# A minibinder against a Neptunomonas phage related protein

A lone arginine stood out in the binding site of this target, a phage related protein from Neptunomonas, or possibly one domain of it. It lay on a strand, in a surface shared with a helix and several loops.

Target sequence: MKNNYQWLSDMLGKPWRAYATGENVEGVEAWDCWGVVVHAFYQLHGVALDRHLDIPTKSPRSFVRVVAQEITSGHWRQISHQKHGCVVLLATATRFHHIGIWLDINGGRLLHSTEGVGVALDSSAHLSNYNLVEYWEYVG

Starting binder, 76 residues: MITIKELFKEFIEIGEKYSSDPEKFKKELKKLKEENSDNELIQKILLKSQVYKPFIKNPKLFIENLKVLEEIYKDQ

Backbone model:
Amino acid sequence: MKNNYQWLSDMLGKPWRAYATGENVEGVEAWDCWGVVVHAFYQLHGVALDRHLDIPTKSPRSFVRVVAQEITSGHWRQISHQKHGCVVLLATATRFHHIGIWLDINGGRLLHSTEGVGVALDSSAHLSNYNLVEYWEYVG
Amino acid sequence: MITIKELFKEFIEIGEKYSSDPEKFKKELKKLKEENSDNELIQKILLKSQVYKPFIKNPKLFIENLKVLEEIYKDQ
């Protein structure tokens, strides 16, 4: 298993941009929430997840909802607790609108990119800001 | 020359001291950036707009991310 977290260090603090997957635009590398997860998943597991950018949606929030539906309907298994490399689906109300990935580094951290904040790590205490949190591991 | 361990300790202490005062936090980070202008790791982690610009506005978030970075770099 790869224990090199240089990729994580390289992306922390990068800005958020809707639909971004780390491409540099005018000198700025940026990431949306799913883009961070796709990158991290490849670094952790060697698996290239679908970015889902070919699915037409009306907004960044509806895009994340569609991605969450793909996760809950297919090649993933819901688990009851955080696990290294699992995807975390997050909602302040009843429909998922945010996604991150859990890393077991430093006692456990959510890796995610949030509008206005960018790419950052948060502790488990951060999850209390959400009314609905689900953990999903890839099986497929 | 400051060690990586001492450097992260100093940044965490600054973040803890000024966790409720983002403007003083910003000033202290700027001072550290200037004092360590030749340290590529510091410039990469803290003082480029891509790494710390959102963290300057949120010192508590900065501290949490520094703890992880310290763990990543402690063996380097």

All structures and effects on binding described here were computed, and none was tested experimentally.

In the starting model, the binder's fifth helix made most of the contacts. Its E64 formed a salt bridge with that arginine, R109, while its V68, L69 and I72 met a largely nonpolar patch including target Y5, L8, L12, I105 and L121. Each step applied one change to the best design so far.

## Step 1: V51→Q

Binder V51, in the third helix, only grazed target L12 and G13. The binder was altered by V51→Q, and its predicted grip on the target stayed much as it was. The glutamine hydrogen-bonded to the backbone of target S9 and L12, but the cost of taking its amide out of water may have offset that gain. The change was not kept.

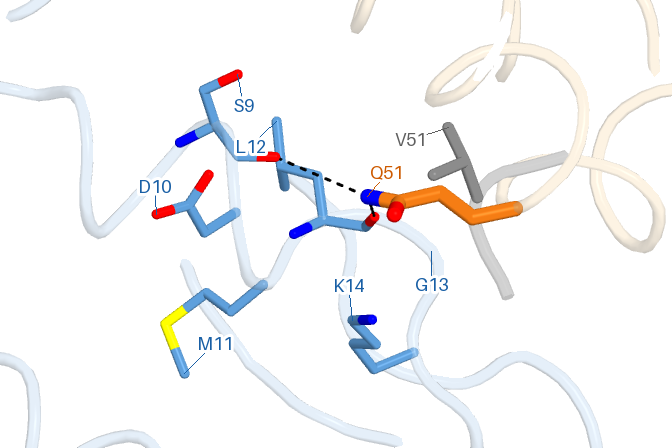
V51→Q, with the old side chain in gray, the new one in orange and target residues S9 through K14 in blue. Each close-up shows one of several predicted models, with close polar atoms joined by dashes; the text follows the consensus of the predictions, so the two can differ.

## Step 2: K53→P

Binder K53, at the start of the fourth helix, had no lasting contact with the target. K53→P was predicted to favor binding and was carried forward.

The proline itself only brushed target G13, but its neighbors engaged differently. Binder K48 gained hydrogen bonds to the backbone of target S9 and L12, binder Y52 settled against target G13, and binder F55 left target A120. Proline restricts the backbone and suits the beginning of a helix, so it probably helped by positioning this segment.

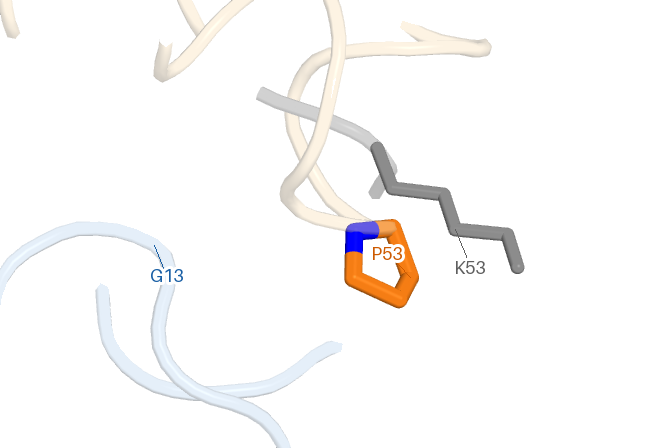
K53→P beside target G13.

## Step 3: Y73→L

Binder Y73, in the fifth helix, hydrogen-bonded to target Q6 and S9 and rested against the serine. Relative to the best design so far, Y73→L made the modeled interaction far weaker, and it was discarded. The binder could no longer be placed reliably on the target. Leucine has neither the hydroxyl nor the ring of tyrosine, which suggests that an anchor had been removed.

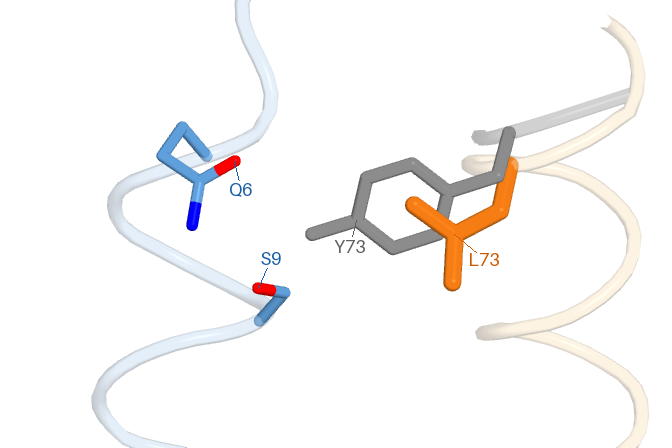
Y73→L with target Q6 and S9.

## Step 4: I72→A

Binder I72, in the same helix, nestled against target Y5, L8 and I105. With I72→A introduced, binding was expected to weaken greatly, so isoleucine stayed. Alanine reached only target Y5, the binder shifted, and the contacts its K48 and Y52 had gained in step 2 disappeared. The larger side chain apparently both covered the nonpolar patch and held the binder in register.

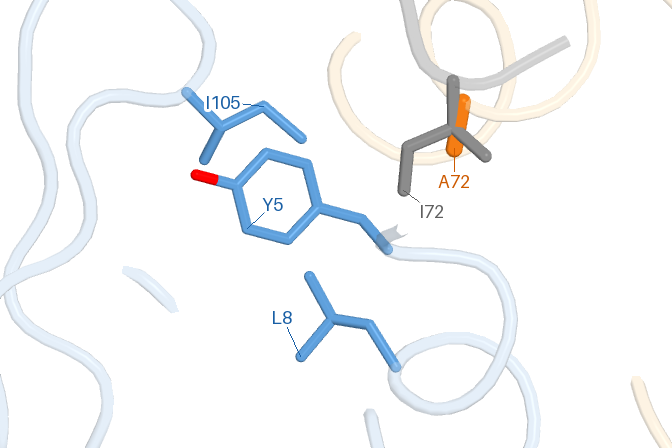
I72→A with target Y5, L8 and I105.

## Step 5: E71→D

Binder E71, also in the fifth helix, lay against target loop residues I105 and N106, hydrogen-bonding to both the backbone and the side chain of N106. The change E71→D loosened the binder's computed grip and was dropped. Aspartate made only glancing contact with the loop. It carries the same charge but is one methylene shorter, so lost reach was the likely cause.

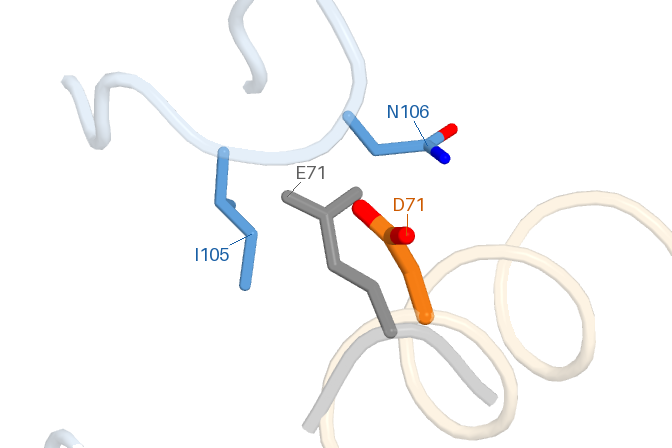
E71→D beside target I105 and N106.

## Step 6: F55→I

In the best design so far, binder F55 in the fourth helix lay over target L12 and G13. F55→I was predicted to disfavor binding and was not retained. Isoleucine merely skimmed target G13, V117 and V119. Glycine leaves the backbone exposed, and a flat ring probably covered that surface better than an aliphatic side chain could.

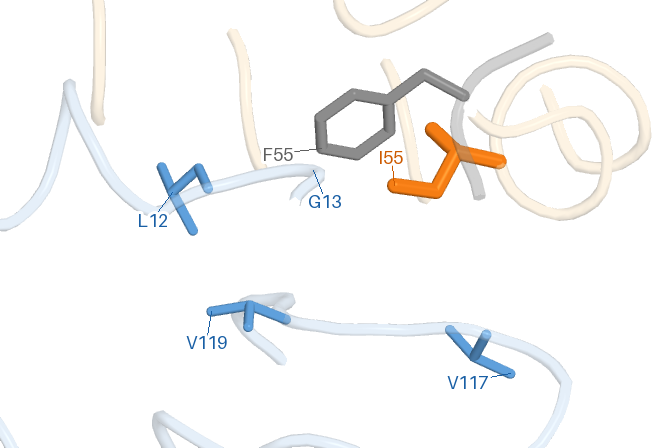
F55→I with target L12, G13, V117 and V119.

## Step 7: L69→I

Binder L69, in the fifth helix, pressed against target S9 and L12. Compared with the best design so far, L69→I made the predicted interaction weaker, and leucine was retained. Isoleucine held only target L12. Binder I72 picked up target S9, but binder V68 lost target R109 and binder E71 lost its packing against target I105. Branching nearer the backbone may have changed how the helix sat.

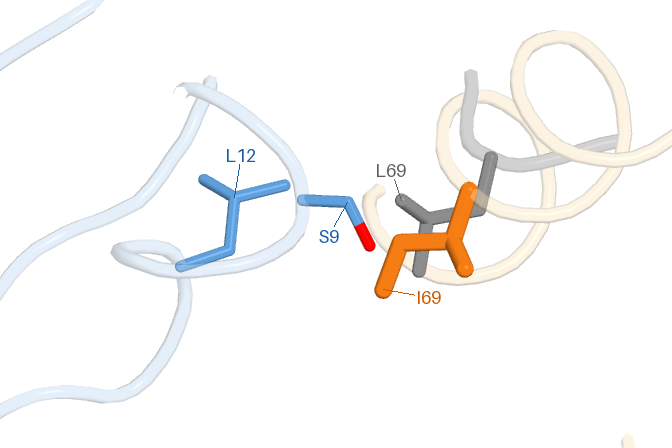
L69→I with target S9 and L12.

## Step 8: F55→V

The ring of binder F55 still covered target L12 and G13. When F55→V was introduced, computed binding weakened sharply, and the change was rejected. No dependable bound arrangement emerged, so individual contacts could not be read. Valine was presumably too short to span the surface beneath the ring.

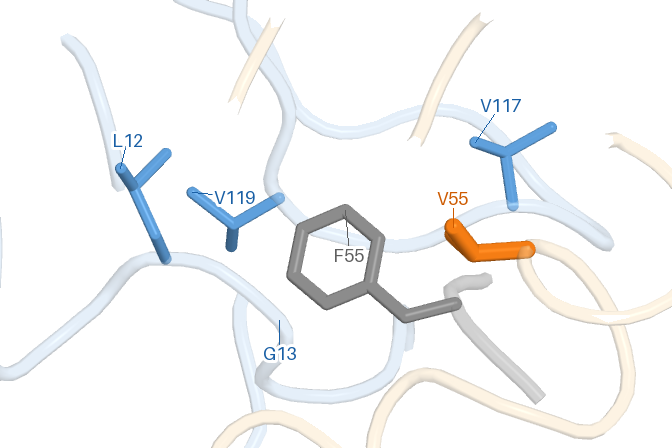
F55→V with target L12, G13, V117 and V119.

## Step 9: K48→R

Binder K48, in the third helix, donated hydrogen bonds to the backbone of target S9 and L12. Altering the binder by K48→R loosened its predicted grip, so lysine stayed. Arginine found no stable contact, although binder F55 regained target A120. The compact ammonium group of lysine probably fitted the carbonyls near the end of the target helix better than a broad guanidinium group did.

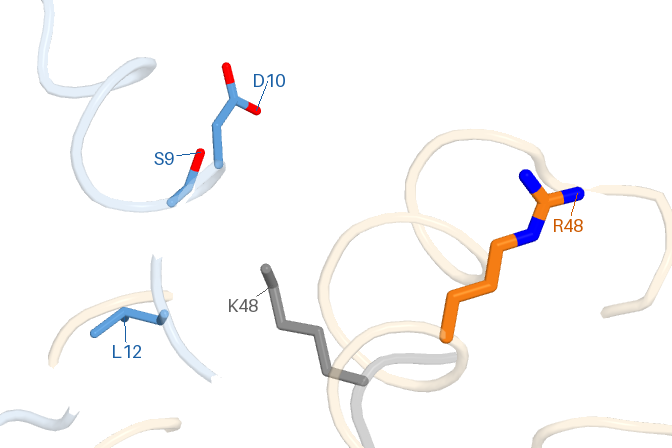
K48→R with target S9, D10 and L12.

## Step 10: Y52→F

Binder Y52, in the loop between the third and fourth helices, leaned on target G13 and K14. Y52→F disfavored binding in the model and was set aside. Phenylalanine kept target G13 but lost K14. Binder Y73 also lost its hydrogen bond to target Q6, while binder F55 gained target A120. The missing hydroxyl had shown no hydrogen bond to the target, so it may have served to extend or orient the ring.

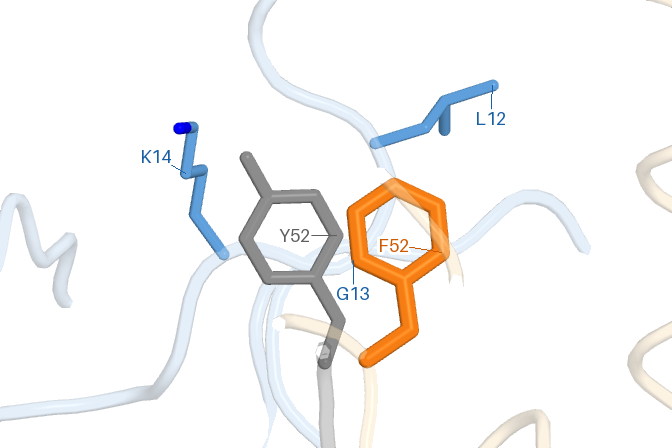
Y52→F with target L12, G13 and K14.

## Step 11: Y52→R

Binder Y52 thus remained against target G13 and K14. Relative to the best design so far, Y52→R made the computed interaction weaker, and it was not adopted. Arginine retained both contacts but brought a positive charge close to that of target K14, and binder K48 lost its hydrogen bonds to the target backbone. Repulsion plausibly added to the cost of losing the tyrosine's particular fit.

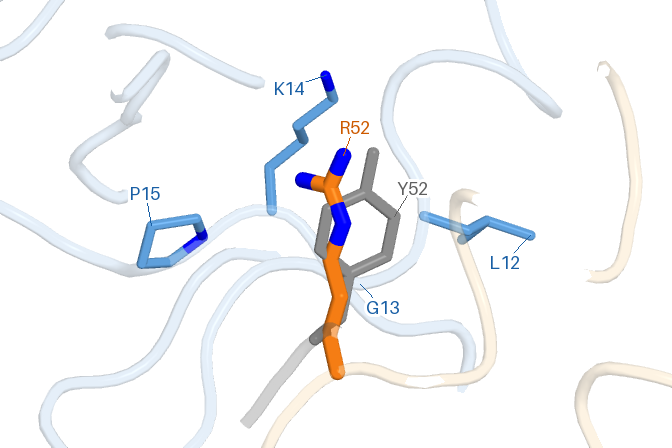
Y52→R with target L12, G13, K14 and P15.

## Step 12: P54→G

Binder P54, in the fourth helix, sat against target G13 and V117. With P54→G introduced, binding was predicted to improve, and the change joined K53→P in the best design so far. Glycine kept only a faint contact with target V117, so the contacts did not explain the gain. Removing the second of two consecutive prolines may have eased backbone strain or crowding.

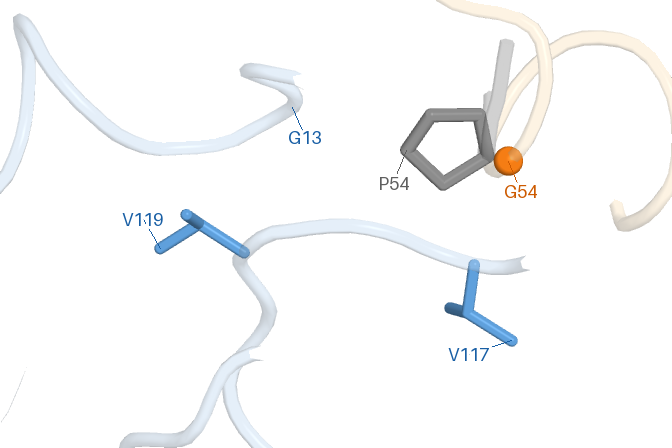
P54→G with target G13, V117 and V119.

## Step 13: K67→I

Binder K67, in the fifth helix, made only light contact with target N106 and R109. The binder was altered by K67→I, and its modeled grip was greatly loosened, so the change was dropped. Isoleucine still grazed target N106, but binder E71 lost its packing against target I105 and its hydrogen bond to the N106 side chain. Binder I72 also lost target L8. The harm therefore seemed to act through neighboring residues.

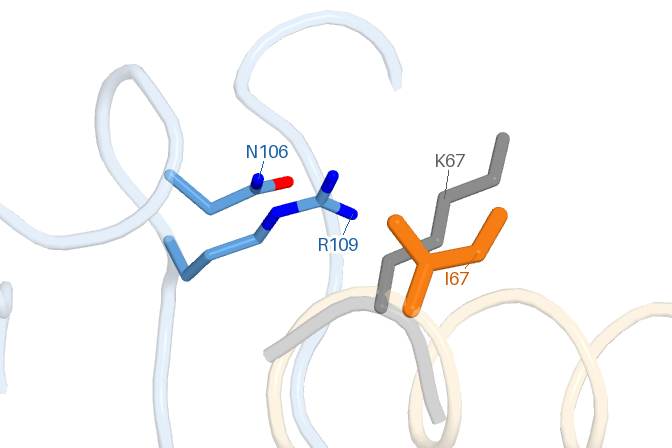
K67→I with target N106 and R109.

## Step 14: V51→N

By this stage, binder V51 in the third helix had no persistent target contact. V51→N was predicted to disfavor binding strongly, and valine was kept. Asparagine made no lasting contact either, and the loss of packing between binder E71 and target I105 hardly explained so large an effect. Asparagine suits helices less well than the glutamine tolerated earlier, so the binder's own structure may have suffered.

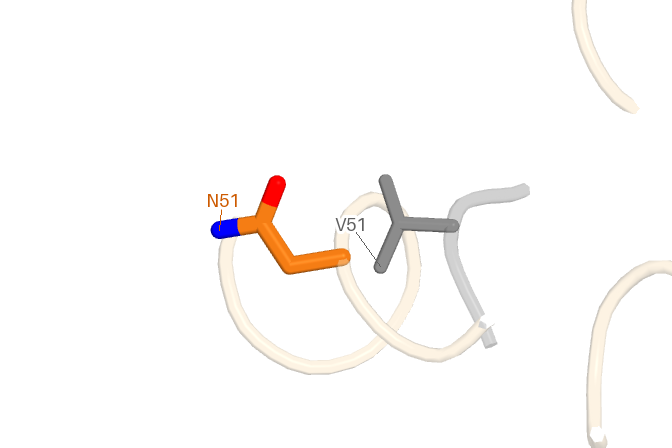
V51→N, with no target residue near enough to be drawn.

## Step 15: I72→A

In the design now carrying G54, binder I72 contacted target Y5 and L8. Against this best design so far, I72→A made the predicted interaction far weaker and was again rejected. This time the binder's placement was too uncertain to interpret. The agreement with step 4 supported a need for nonpolar bulk here.

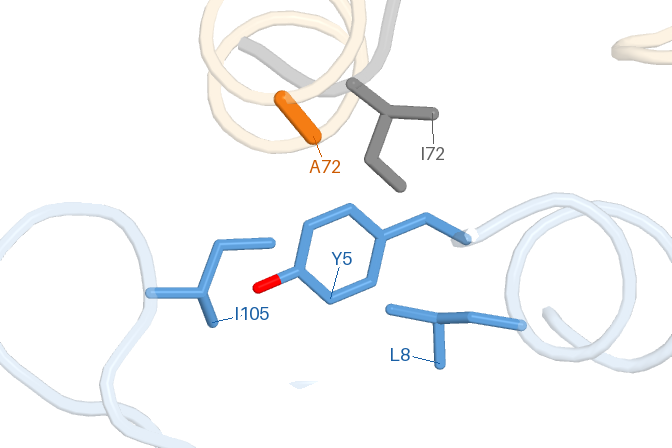
I72→A with target Y5, L8 and I105.

## Step 16: F55→M

Binder F55 continued to rest on target L12 and G13. Once F55→M was introduced, modeled binding weakened greatly, and phenylalanine stayed. Methionine only brushed target G13, V117, V119 and A120. Binder K48 lost its hydrogen bond to the target L12 backbone, and binder Y52 lost target K14. Together with the isoleucine and valine results, this suggested that hydrophobicity could not substitute for the ring's shape.

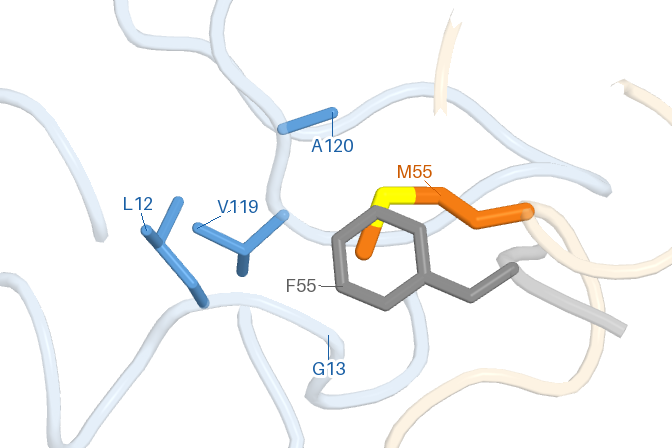
F55→M with target L12, G13, V119 and A120.

## Step 17: I56→A

Binder I56, in the fourth helix, made no regular contact with the target. Altering the binder by I56→A left its expected grip about the same, and the change was not carried forward. Alanine likewise stayed clear of the target, so this side chain probably contributed little to recognition.

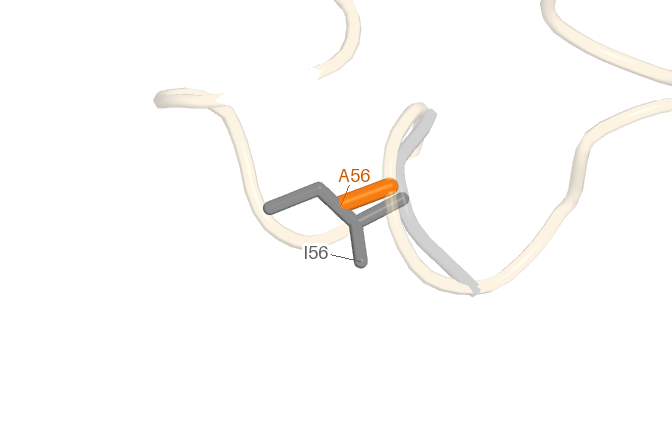
I56→A, with no target residue within drawing range.

## Step 18: Y73→L

With G54 in place, binder Y73 still lay against target S9 and hydrogen-bonded to Q6 and S9. Y73→L strongly disfavored predicted binding and was discarded. Leucine scarcely reached either residue. Binder V68 also lost its packing against target I105 and R109, as did binder E71 against I105. The tyrosine's polar attachment therefore appeared to help seat the fifth helix.

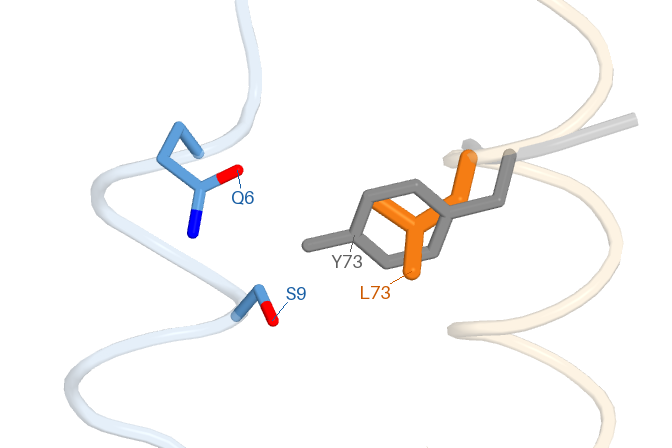
Y73→L beside target Q6 and S9.

## The design carrying K53→P/P54→G

The best design overall carried K53→P/P54→G. It was predicted to bind far better than the starting design, although confidence in its modeled interface was only moderate.

Final sequence: MITIKELFKEFIEIGEKYSSDPEKFKKELKKLKEENSDNELIQKILLKSQVYPGFIKNPKLFIENLKVLEEIYKDQ

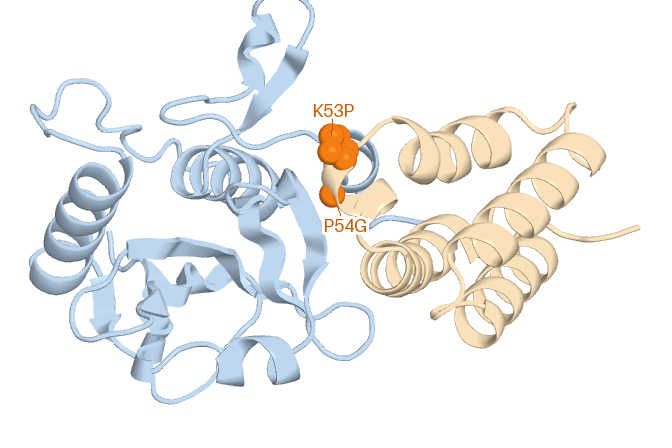
The final complex, with the target in pale blue, the binder in pale orange and the K53→P/P54→G changes as orange spheres.

## What the target wanted from a binder

The predictions favored a fifth helix with well-fitted nonpolar side chains and polar groups long enough to reach their partners. Binder I72 supplied bulk against target Y5 and L8, and binder L69 fitted target S9 and L12 better than its isomer. Glutamate at binder position 71 reached target N106, and tyrosine at 73 bonded to target Q6 and S9. Binder L61, E64, N65 and V68 also contacted the target but were never varied.

Around target S9 to K14, the predictions favored a binder with lysine at 48 for the backbone carbonyls, tyrosine at 52 and phenylalanine at 55 against the target's glycine, and proline followed by glycine at 53 and 54, probably for backbone shape. They argued against shortening the anchoring side chains, replacing the rings with aliphatic groups and placing positive charge beside target K14. Even the conservative K48→R and Y52→F were disfavored, as were V51→N and K67→I at positions with little or no direct contact.